# Fitting a nanobody to a DUF1844 domain-containing protein

How does a binder grip a helical surface where charges of both signs surround a small hydrophobic patch? It has to cover the nonpolar atoms while leaving each charged group a partner or access to water. This is the problem that a DUF1844 domain-containing protein poses for the nanobody below.

Target sequence: MAEETLSNEQQTELLFMQLVMMFQGMAMQQLGKVMNPMTQKVERDLGQAKNFIDLLSMLEAKTKGNLTDNEEKLLQQSLFDLRMNYVDEMKKADSPEESSESAENAEPKAPADTEETTESETTEGEDSAS

Starting nanobody: QVQLVESGGGLVQAEGSLRLSCLVSGDIRYFNVVGWYRQAPGKQREFVARIMGLDDIDYADSVRGRFTISKDNSKKTLYLQMGSLQPEDTAVYYCRLYLSESYWGQGTQVTVSS

Predicted complex (target, then binder):
Amino acid sequence: MAEETLSNEQQTELLFMQLVMMFQGMAMQQLGKVMNPMTQKVERDLGQAKNFIDLLSMLEAKTKGNLTDNEEKLLQQSLFDLRMNYVDEMKKADSPEESSESAENAEPKAPADTEETTESETTEGEDSAS
Amino acid sequence: QVQLVESGGGLVQAEGSLRLSCLVSGDIRYFNVVGWYRQAPGKQREFVARIMGLDDIDYADSVRGRFTISKDNSKKTLYLQMGSLQPEDTAVYYCRLYLSESYWGQGTQVTVSS
């Protein structure tokens, strides 16, 4: 019955904006920008984050010319913010900490004055002779 | 368990071309963020190229215009078409799949002779 206090256009605008905010939140969580309160962990899955961003991009493309000013502003701002955060996270993924052999072998090995093994193993790295 | 296997490396003359492939096997949720890195002897592994979802592709400045990244979603295969190769492109090339953790291949050697 809330529909009788809002026009169909107002209700549709509210639902659209709620959908956009839901996917923005999911993308930000998978960009590692929002801690999951249930696990108390920052979750980061860049493939899943990009999937949510691409969903919003698809929504923008399929709704072009059919949005209110408020809907368009929200969607455009959400995509801009997500894309900027996504670029930052991809740059972190390219950093020596995440893309180097040492990042791959984050676990310390046995003491260096004995043989080092790539059983660090992770390790094994590209250079199995480690 | 996810495995990435590169192929297509080898010895090529300067100005030559090679096409690298990376086959991703195993149970994965997404194949939408994938890329290539390389490591020359005595250097850190460096970014080469990446596909980020539907149409977002990024290249390192040193390869832009010479290399083309592409993928086949149905085969879960990532490609790197390398043209105008120079001795500085000599390296082990690795593919990377970006999920909750990153998965890396074992690498394929590319050697460009002068």
């Amino acid at each position: 019955m809330a529909e009788e206090t809002l026009s169909n256009e107002q209700q549709t605008e509210l639902l659209f904006m709620q959908l956009v905010m839901m996917f923005q939140g999911m993308a930000m969580q998978q960009l590692g920008k929002v801690m999951n309160p249930m696990t108390q962990k920052v979750e980061r899955d860049l493939g899943q984050a990009k999937n949510f961003i691409d969903l919003l991009s698809m929504l923008e493309a399929k709704t072009k010319g059919n949005l209110t000013d408020n809907e368009e502003k929200l969607l455009q701002q959400s995509l801009f913010d997500l894309r900027m955060n996504y670029v930052d996270e991809m740059k972190k993924a390219d950093s020596p900490e995440e893309s180097s052999e040492s990042a791959e072998n984050a676990e310390p090995k046995a003491p260096a004055d004995t043989e080092e093994t790539t059983e660090s193993e992770t390790t094994e790295g590209e250079d199995s002779a480690s | 368990q996810v495995q990435l296997v590169e192929s297509g490396g080898g010895l090529v003359q300067a100005e030559g071309s090679l096409r690298l492939s990376c086959l991703v096997s195993g149970d994965i949720r997404y194949f939408n963020v994938v890329g290539w890195y390389r490591q020359a002897p005595g250097k850190q592994r460096e970014f080469v190229a990446r596909i980020m979802g539907l149409d977002d592709i990024d290249y390192a400045d040193s390869v832009r215009g010479r290399f083309t990244i592409s993928k086949d979603n149905s085969k879960k295969t990532l490609y790197l078409q390398m043209g105008s190769l120079q001795p500085e492109d000599t390296a082990v090339y690795y593919c990377r799949l970006y999920l909750s953790e990153s998965y890396w291949g074992q690498g394929t050697q590319v050697t460009v002779s002068s």

All structures and outcomes here are computed from modelled interfaces, not measured. Numbering runs sequentially along each chain and follows no antibody scheme. Each design is made from, and compared with, the best sequence so far, called the parent sequence.

## Design 1: Gly53→Ser + Leu99→Ile + Ser100→Ala

What is your call on these edits: keep, cut, or indifferent?

Result: Cut; predicted binding worsens. In the parent sequence, Gly53 grazes target Lys50 and Asp54, Leu99 skims target Arg44 to Leu46, and Ser100 rests against target Asp45. The variant has no reliable binding pose, and no single edit can be blamed.

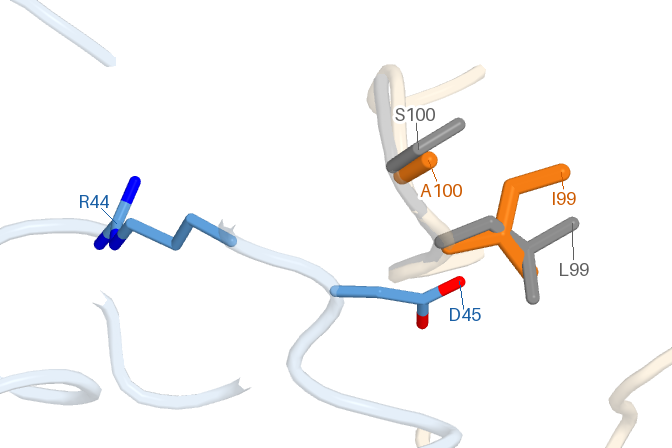
Ser100→Ala and Leu99→Ile are overlaid on the parent pose near target Arg44 and Asp45, with old side chains gray, new ones orange and target residues blue. The close-ups each come from a single predicted structure, whose polar contacts are dashed; the text counts only contacts that most of the models share.

## Design 2: Asn32→His + Arg50→Met + Gly53→Glu

Would this combination bind any differently from the parent sequence?

Result: Yes, more weakly, by prediction. Binder Asn32 originally hydrogen-bonds to the backbone of target Gly47, while binder Arg50 lies against target Met90 and forms a salt bridge with Asp94. Methionine cannot supply that charge, a plausible cost, though the variant's placement is uncertain and the other edits may contribute.

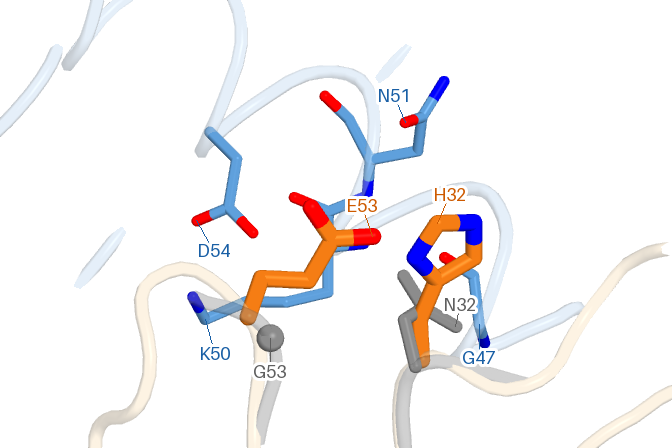
Gly53→Glu and Asn32→His are overlaid on the parent pose beside target Gly47, Lys50, Asn51 and Asp54.

## Design 3: Met52→Phe + Leu54→Ile + Leu99→Glu

Can this variant out-bind the parent sequence?

Result: No, it is predicted to fall short. In the parent's CDR2 loop, Met52 covers target Tyr86 and Met90, and the Leu54 backbone hydrogen-bonds to target Asp54. A rigid ring might fit poorly, or the new glutamate might repel target Asp45, but no dependable pose supports either guess.

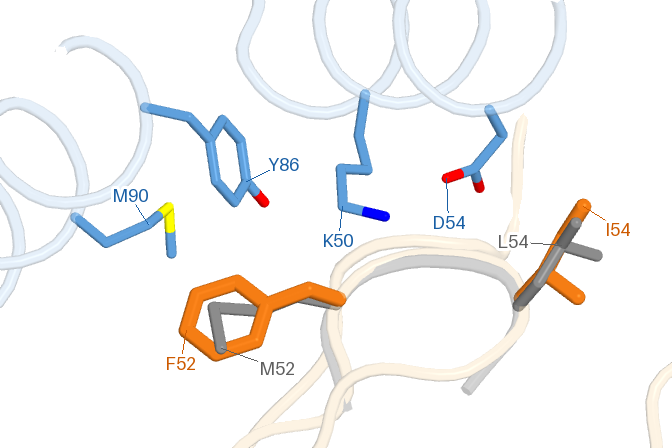
Met52→Phe and Leu54→Ile are overlaid on the parent pose near target Lys50, Asp54, Tyr86 and Met90.

## Design 4: Ser100→Asn

Keep, cut, or indifferent: where does Ser100→Asn belong?

Result: Cut; computed binding worsens. Binder Ser100, in CDR3, sits against target Asp45. Asparagine is also polar but needs more room, which this parent's loop may lack. The modelled complex is too uncertain to confirm that.

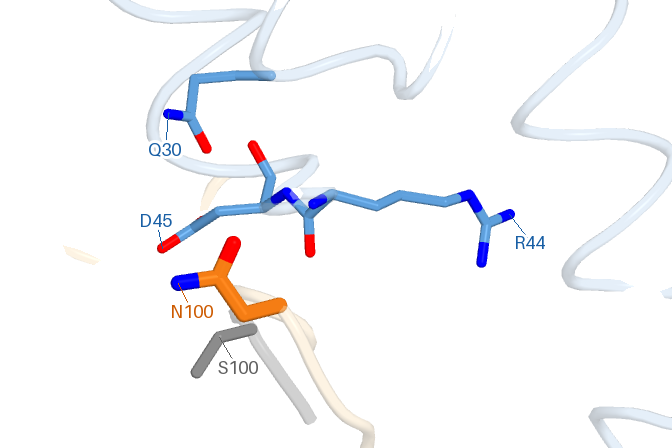
Ser100→Asn is overlaid on the parent pose near target Arg44 and Asp45.

## Design 5: Tyr30→Lys + Gly53→Asn + Leu54→Ser

Would these edits change how the nanobody binds?

Result: Yes, it is expected to bind more weakly. Binder Tyr30 lies across target Gly47, Gln48 and Asn51, and binder Leu54 leans on target Asp54. Lysine and serine may give up some of that packing, although the new contacts and each edit's share remain unresolved.

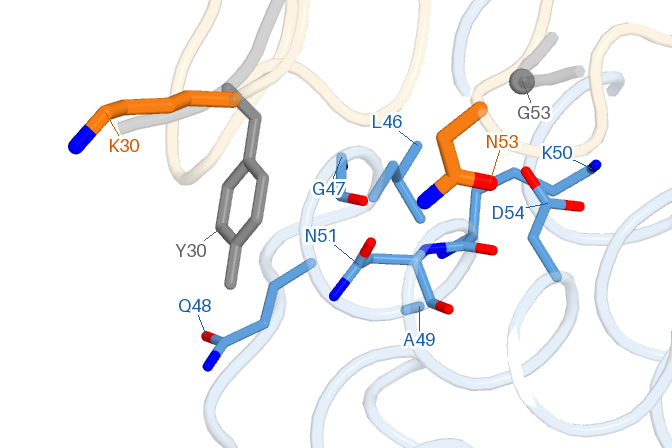
Tyr30→Lys and Gly53→Asn are overlaid on the parent pose along target Leu46 to Asn51 and Asp54.

## Design 6: Val33→Lys

Can the Val33→Lys variant out-bind the parent sequence?

Result: No, its predicted binding falls short. Binder Val33 nestles among target Gly47, Lys50 and Met90. Lysine finds no convincing placement, perhaps because it brings extra length into a snug space and a positive charge close to target Lys50.

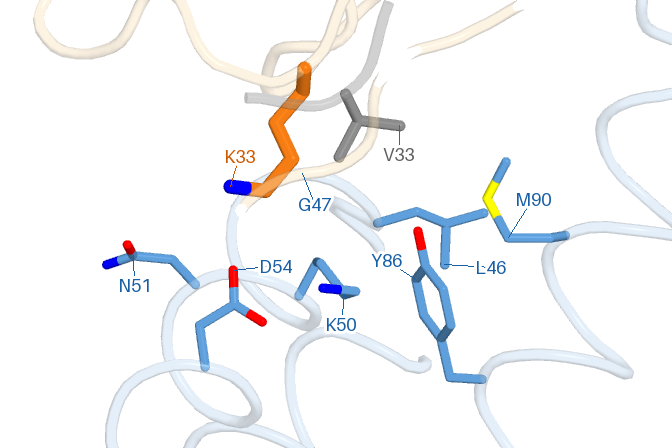
Val33→Lys is shown with target residues including Gly47, Lys50, Tyr86 and Met90.

## Design 7: Met52→Val

What is your call on Met52→Val: keep, cut, or indifferent?

Result: Cut; modelled binding worsens. Binder Met52 hydrogen-bonds through its backbone to target Lys50 and extends its side chain to target Tyr86 and Met90. Valine is hydrophobic too, but short and branched, so it may not reach that patch. Its own contacts cannot be assigned reliably.

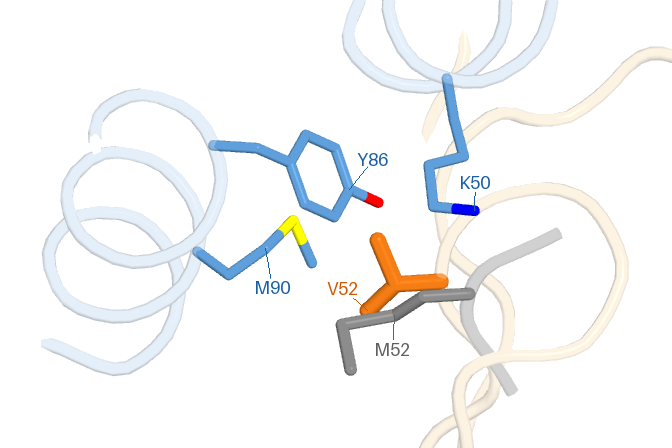
Met52→Val is overlaid on the parent pose beside target Lys50, Tyr86 and Met90.

## Design 8: Asn32→Ser

Would Asn32→Ser leave the nanobody binding any differently?

Result: Yes, more weakly, according to the prediction. Binder Asn32, in CDR1, presses against target Gly47 and hydrogen-bonds to its backbone, which glycine leaves unusually accessible. Serine may be too short to make the same bond, and the variant settles into no clear pose.

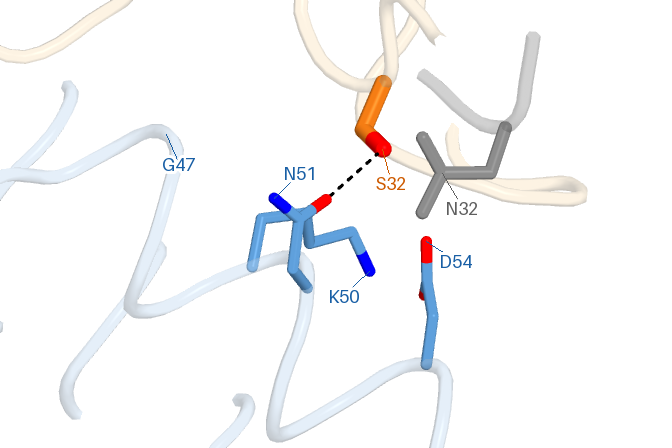
Asn32→Ser is shown with target Gly47, Lys50, Asn51 and Asp54.

## Design 9: Arg29→Leu

Can the Arg29→Leu variant beat the parent sequence?

Result: No, it is computed to bind less well. Binder Arg29 only brushes target Gln48, and the leucine variant cannot be placed with confidence. So slight a contact does not explain the loss.

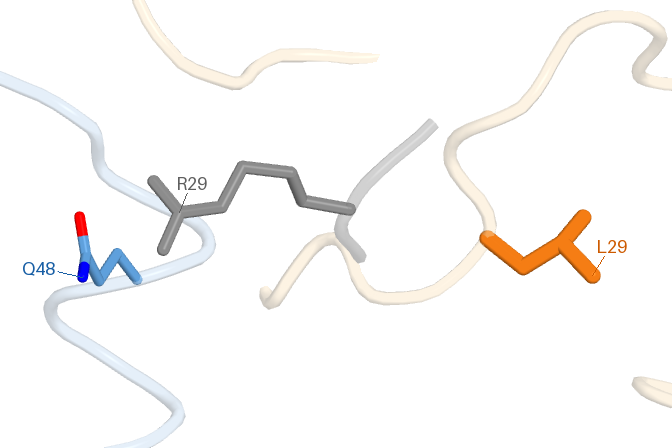
Arg29→Leu is overlaid on the parent pose near target Gln48.

## Design 10: Ser100→Ala

Is Ser100→Ala alone a keep, a cut, or indifferent?

Result: Cut; predicted binding worsens. Alanine removes the binder's hydroxyl beside target Asp45, and no trustworthy pose remains. A polar group may suit this acidic neighbour, though design 4 shows that polarity alone is not enough.

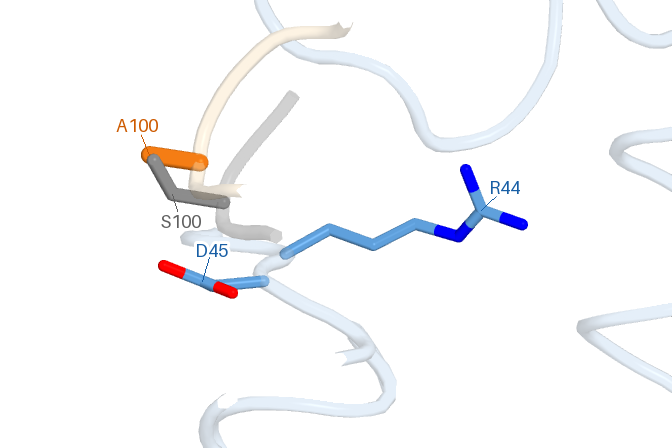
Ser100→Ala is shown with target Arg44 and Asp45.

## Design 11: Tyr30→Lys + Gly53→Met + Leu99→Phe

Would this trio bind any differently from the parent sequence?

Result: Yes, more weakly in the model. The binder loses its ring over target Gly47, Gln48 and Asn51, and gains bulk at two positions that previously just skimmed the target. Lost packing or crowding could be responsible, but the variant's geometry is too doubtful to say.

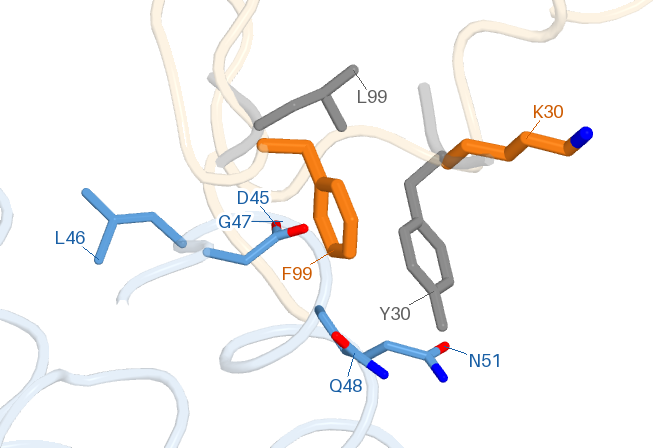
Tyr30→Lys and Leu99→Phe are overlaid on the parent pose near target Asp45 to Gln48 and Asn51.

## Design 12: Val33→Pro + Leu54→Ile + Leu99→Glu

Can this combination out-bind the parent sequence?

Result: No, it is expected to fall short. Proline constrains the binder's backbone where Val33 meets target Gly47, Lys50 and Met90. The other two edits, beside target Asp54 and Asp45, also appear in design 3, so proline need not be the cause. No credible pose emerges.

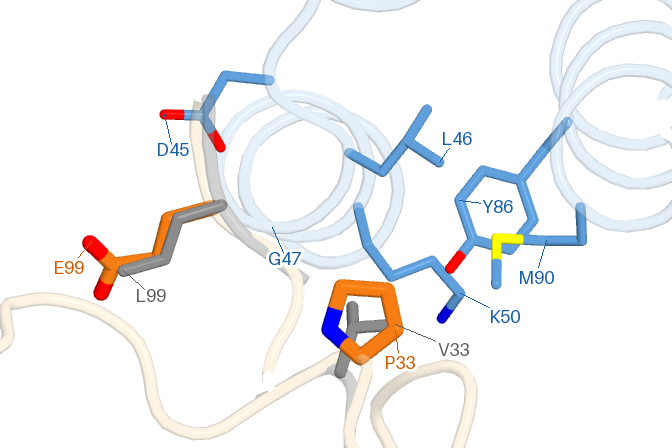
Val33→Pro and Leu99→Glu are overlaid on the parent pose near target Asp45, Gly47, Lys50 and Met90.

## Design 13: Arg50→Gln + Leu54→Gln + Tyr98→Gln

Make a call on these three glutamines: keep, cut, or indifferent?

Result: Cut; computed binding worsens. Binder Tyr98 lies against target Leu46, Met90 and Ala93, and binder Arg50 pairs with target Asp94. Glutamine offers neither a ring nor a charge, and it also replaces the leucine against target Asp54. Any of these losses could matter, and the new interface is undetermined.

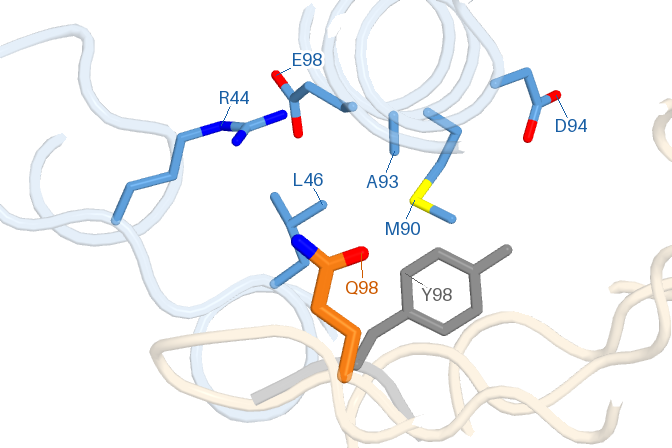
Tyr98→Gln is overlaid on the parent pose near target Leu46, Met90, Ala93 and Asp94.

## Design 14: Leu99→Ala

Would Leu99→Ala leave the nanobody binding any differently?

Result: Yes, it is predicted to bind more strongly. Alanine, like leucine, only grazes target Arg44, Asp45 and Leu46, while binder Tyr30 loses its contact with target Gly47. These contacts do not explain the gain, though a smaller side chain may let CDR3 settle more comfortably. Leu99→Ala is carried forward into the parent sequence.

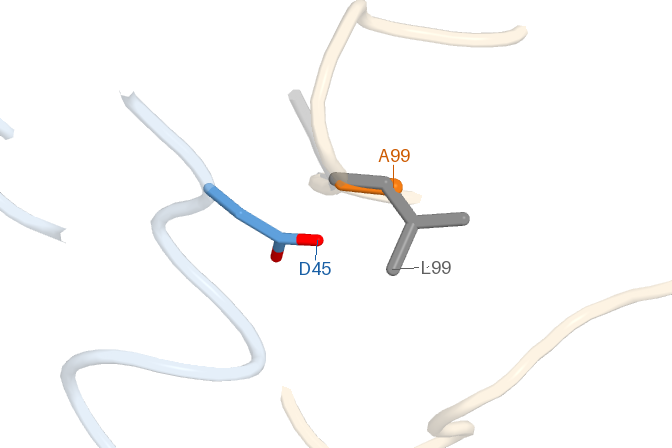
Leu99→Ala is shown near target Asp45, with the earlier binder overlaid on the variant's pose.

## Design 15: Ser100→Asn

With Ala99 in place, can the Ser100→Asn variant out-bind the parent sequence?

Result: No, the prediction is roughly a tie. The pose shifts, but both residues rest against target Asp45 and hydrogen-bond to it through their backbone, which needs no particular side chain. The same edit is harmful in design 4, so its effect appears to depend on binder position 99. The parent sequence keeps Ser100.

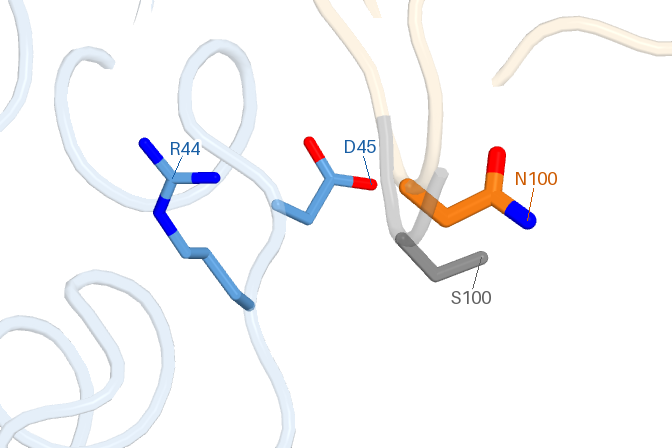
Ser100→Asn is shown with target Arg44 and Asp45.

## Design 16: Ile28→Val + Tyr30→Leu + Ser100→Asn

What is your call on this set: keep, cut, or indifferent?

Result: Keep; predicted binding improves. Binder Leu30 preserves the packing against target Gln48 and Asn51 but loses the hydrogen bond that Tyr30 makes to Asn51 in this parent. Binder position 28 has no stable target contact before or after, and Asn100 retains serine's contacts with target Asp45. No new contact at these positions accounts for the gain, and no single edit earns the credit. All three join the parent sequence.

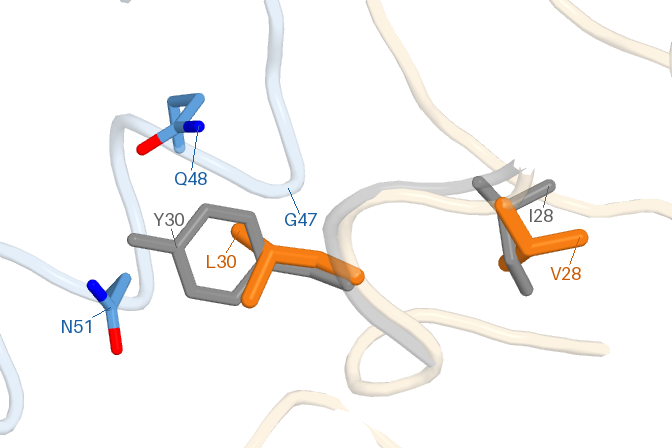
Tyr30→Leu and Ile28→Val are shown with target Gly47, Gln48 and Asn51, with the earlier binder overlaid on the variant's pose.

## Design 17: Leu30→Asp

Would Leu30→Asp make any difference to binding?

Result: Yes, modelled binding is weaker. Binder Leu30 lies against target Gln48 and Asn51. In a shifted pose, aspartate touches target Gly47 and hydrogen-bonds to Gln48, but also approaches target Asp45. Repulsion between the two acids, along with lost packing, probably outweighs the new bond. Leu30 stays.

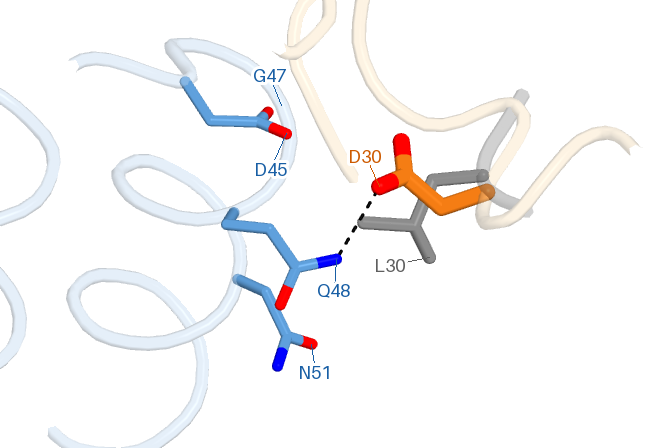
Leu30→Asp is shown with target Asp45, Gly47, Gln48 and Asn51.

## Ile28→Val + Tyr30→Leu + Leu99→Ala + Ser100→Asn

Design 16, which carries these four edits, is the best overall. It is predicted to bind far better than the starting nanobody, with moderate confidence in the modelled interface.

Final sequence: QVQLVESGGGLVQAEGSLRLSCLVSGDVRLFNVVGWYRQAPGKQREFVARIMGLDDIDYADSVRGRFTISKDNSKKTLYLQMGSLQPEDTAVYYCRLYANESYWGQGTQVTVSS

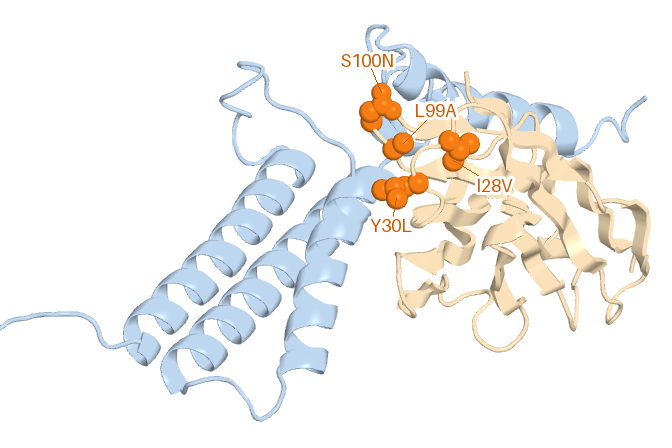
The whole final complex is shown with the target pale blue, the binder pale orange and the side chains that differ from the start as orange spheres.

## What this target wants from a binder

The predictions favor hydrophobic cover at the centre of the site: a long, flexible Met52 over target Tyr86 and Met90, and a compact Val33 against target Gly47 and Lys50. Binder Tyr98 adds a ring against target Leu46 and Met90, though it is never edited alone.

Polar partners surround this centre in the final model. Binder Asn32 bonds to the backbone of target Gly47, binder Arg50 and Tyr37 engage target Asp94, and binder Arg29 forms a salt bridge with target Asp45. The backbones of binder positions 52, 54, 98 and 100 supply further hydrogen bonds.

At the edge, the predictions favor a small alanine at binder position 99, alongside which either serine or asparagine suits position 100. Position 30 does well with an uncharged packing residue such as leucine. They disfavor an acid there, near target Asp45, as well as lysine at binder position 33, leucine in place of Arg29, and shortening Asn32 to serine or Met52 to valine.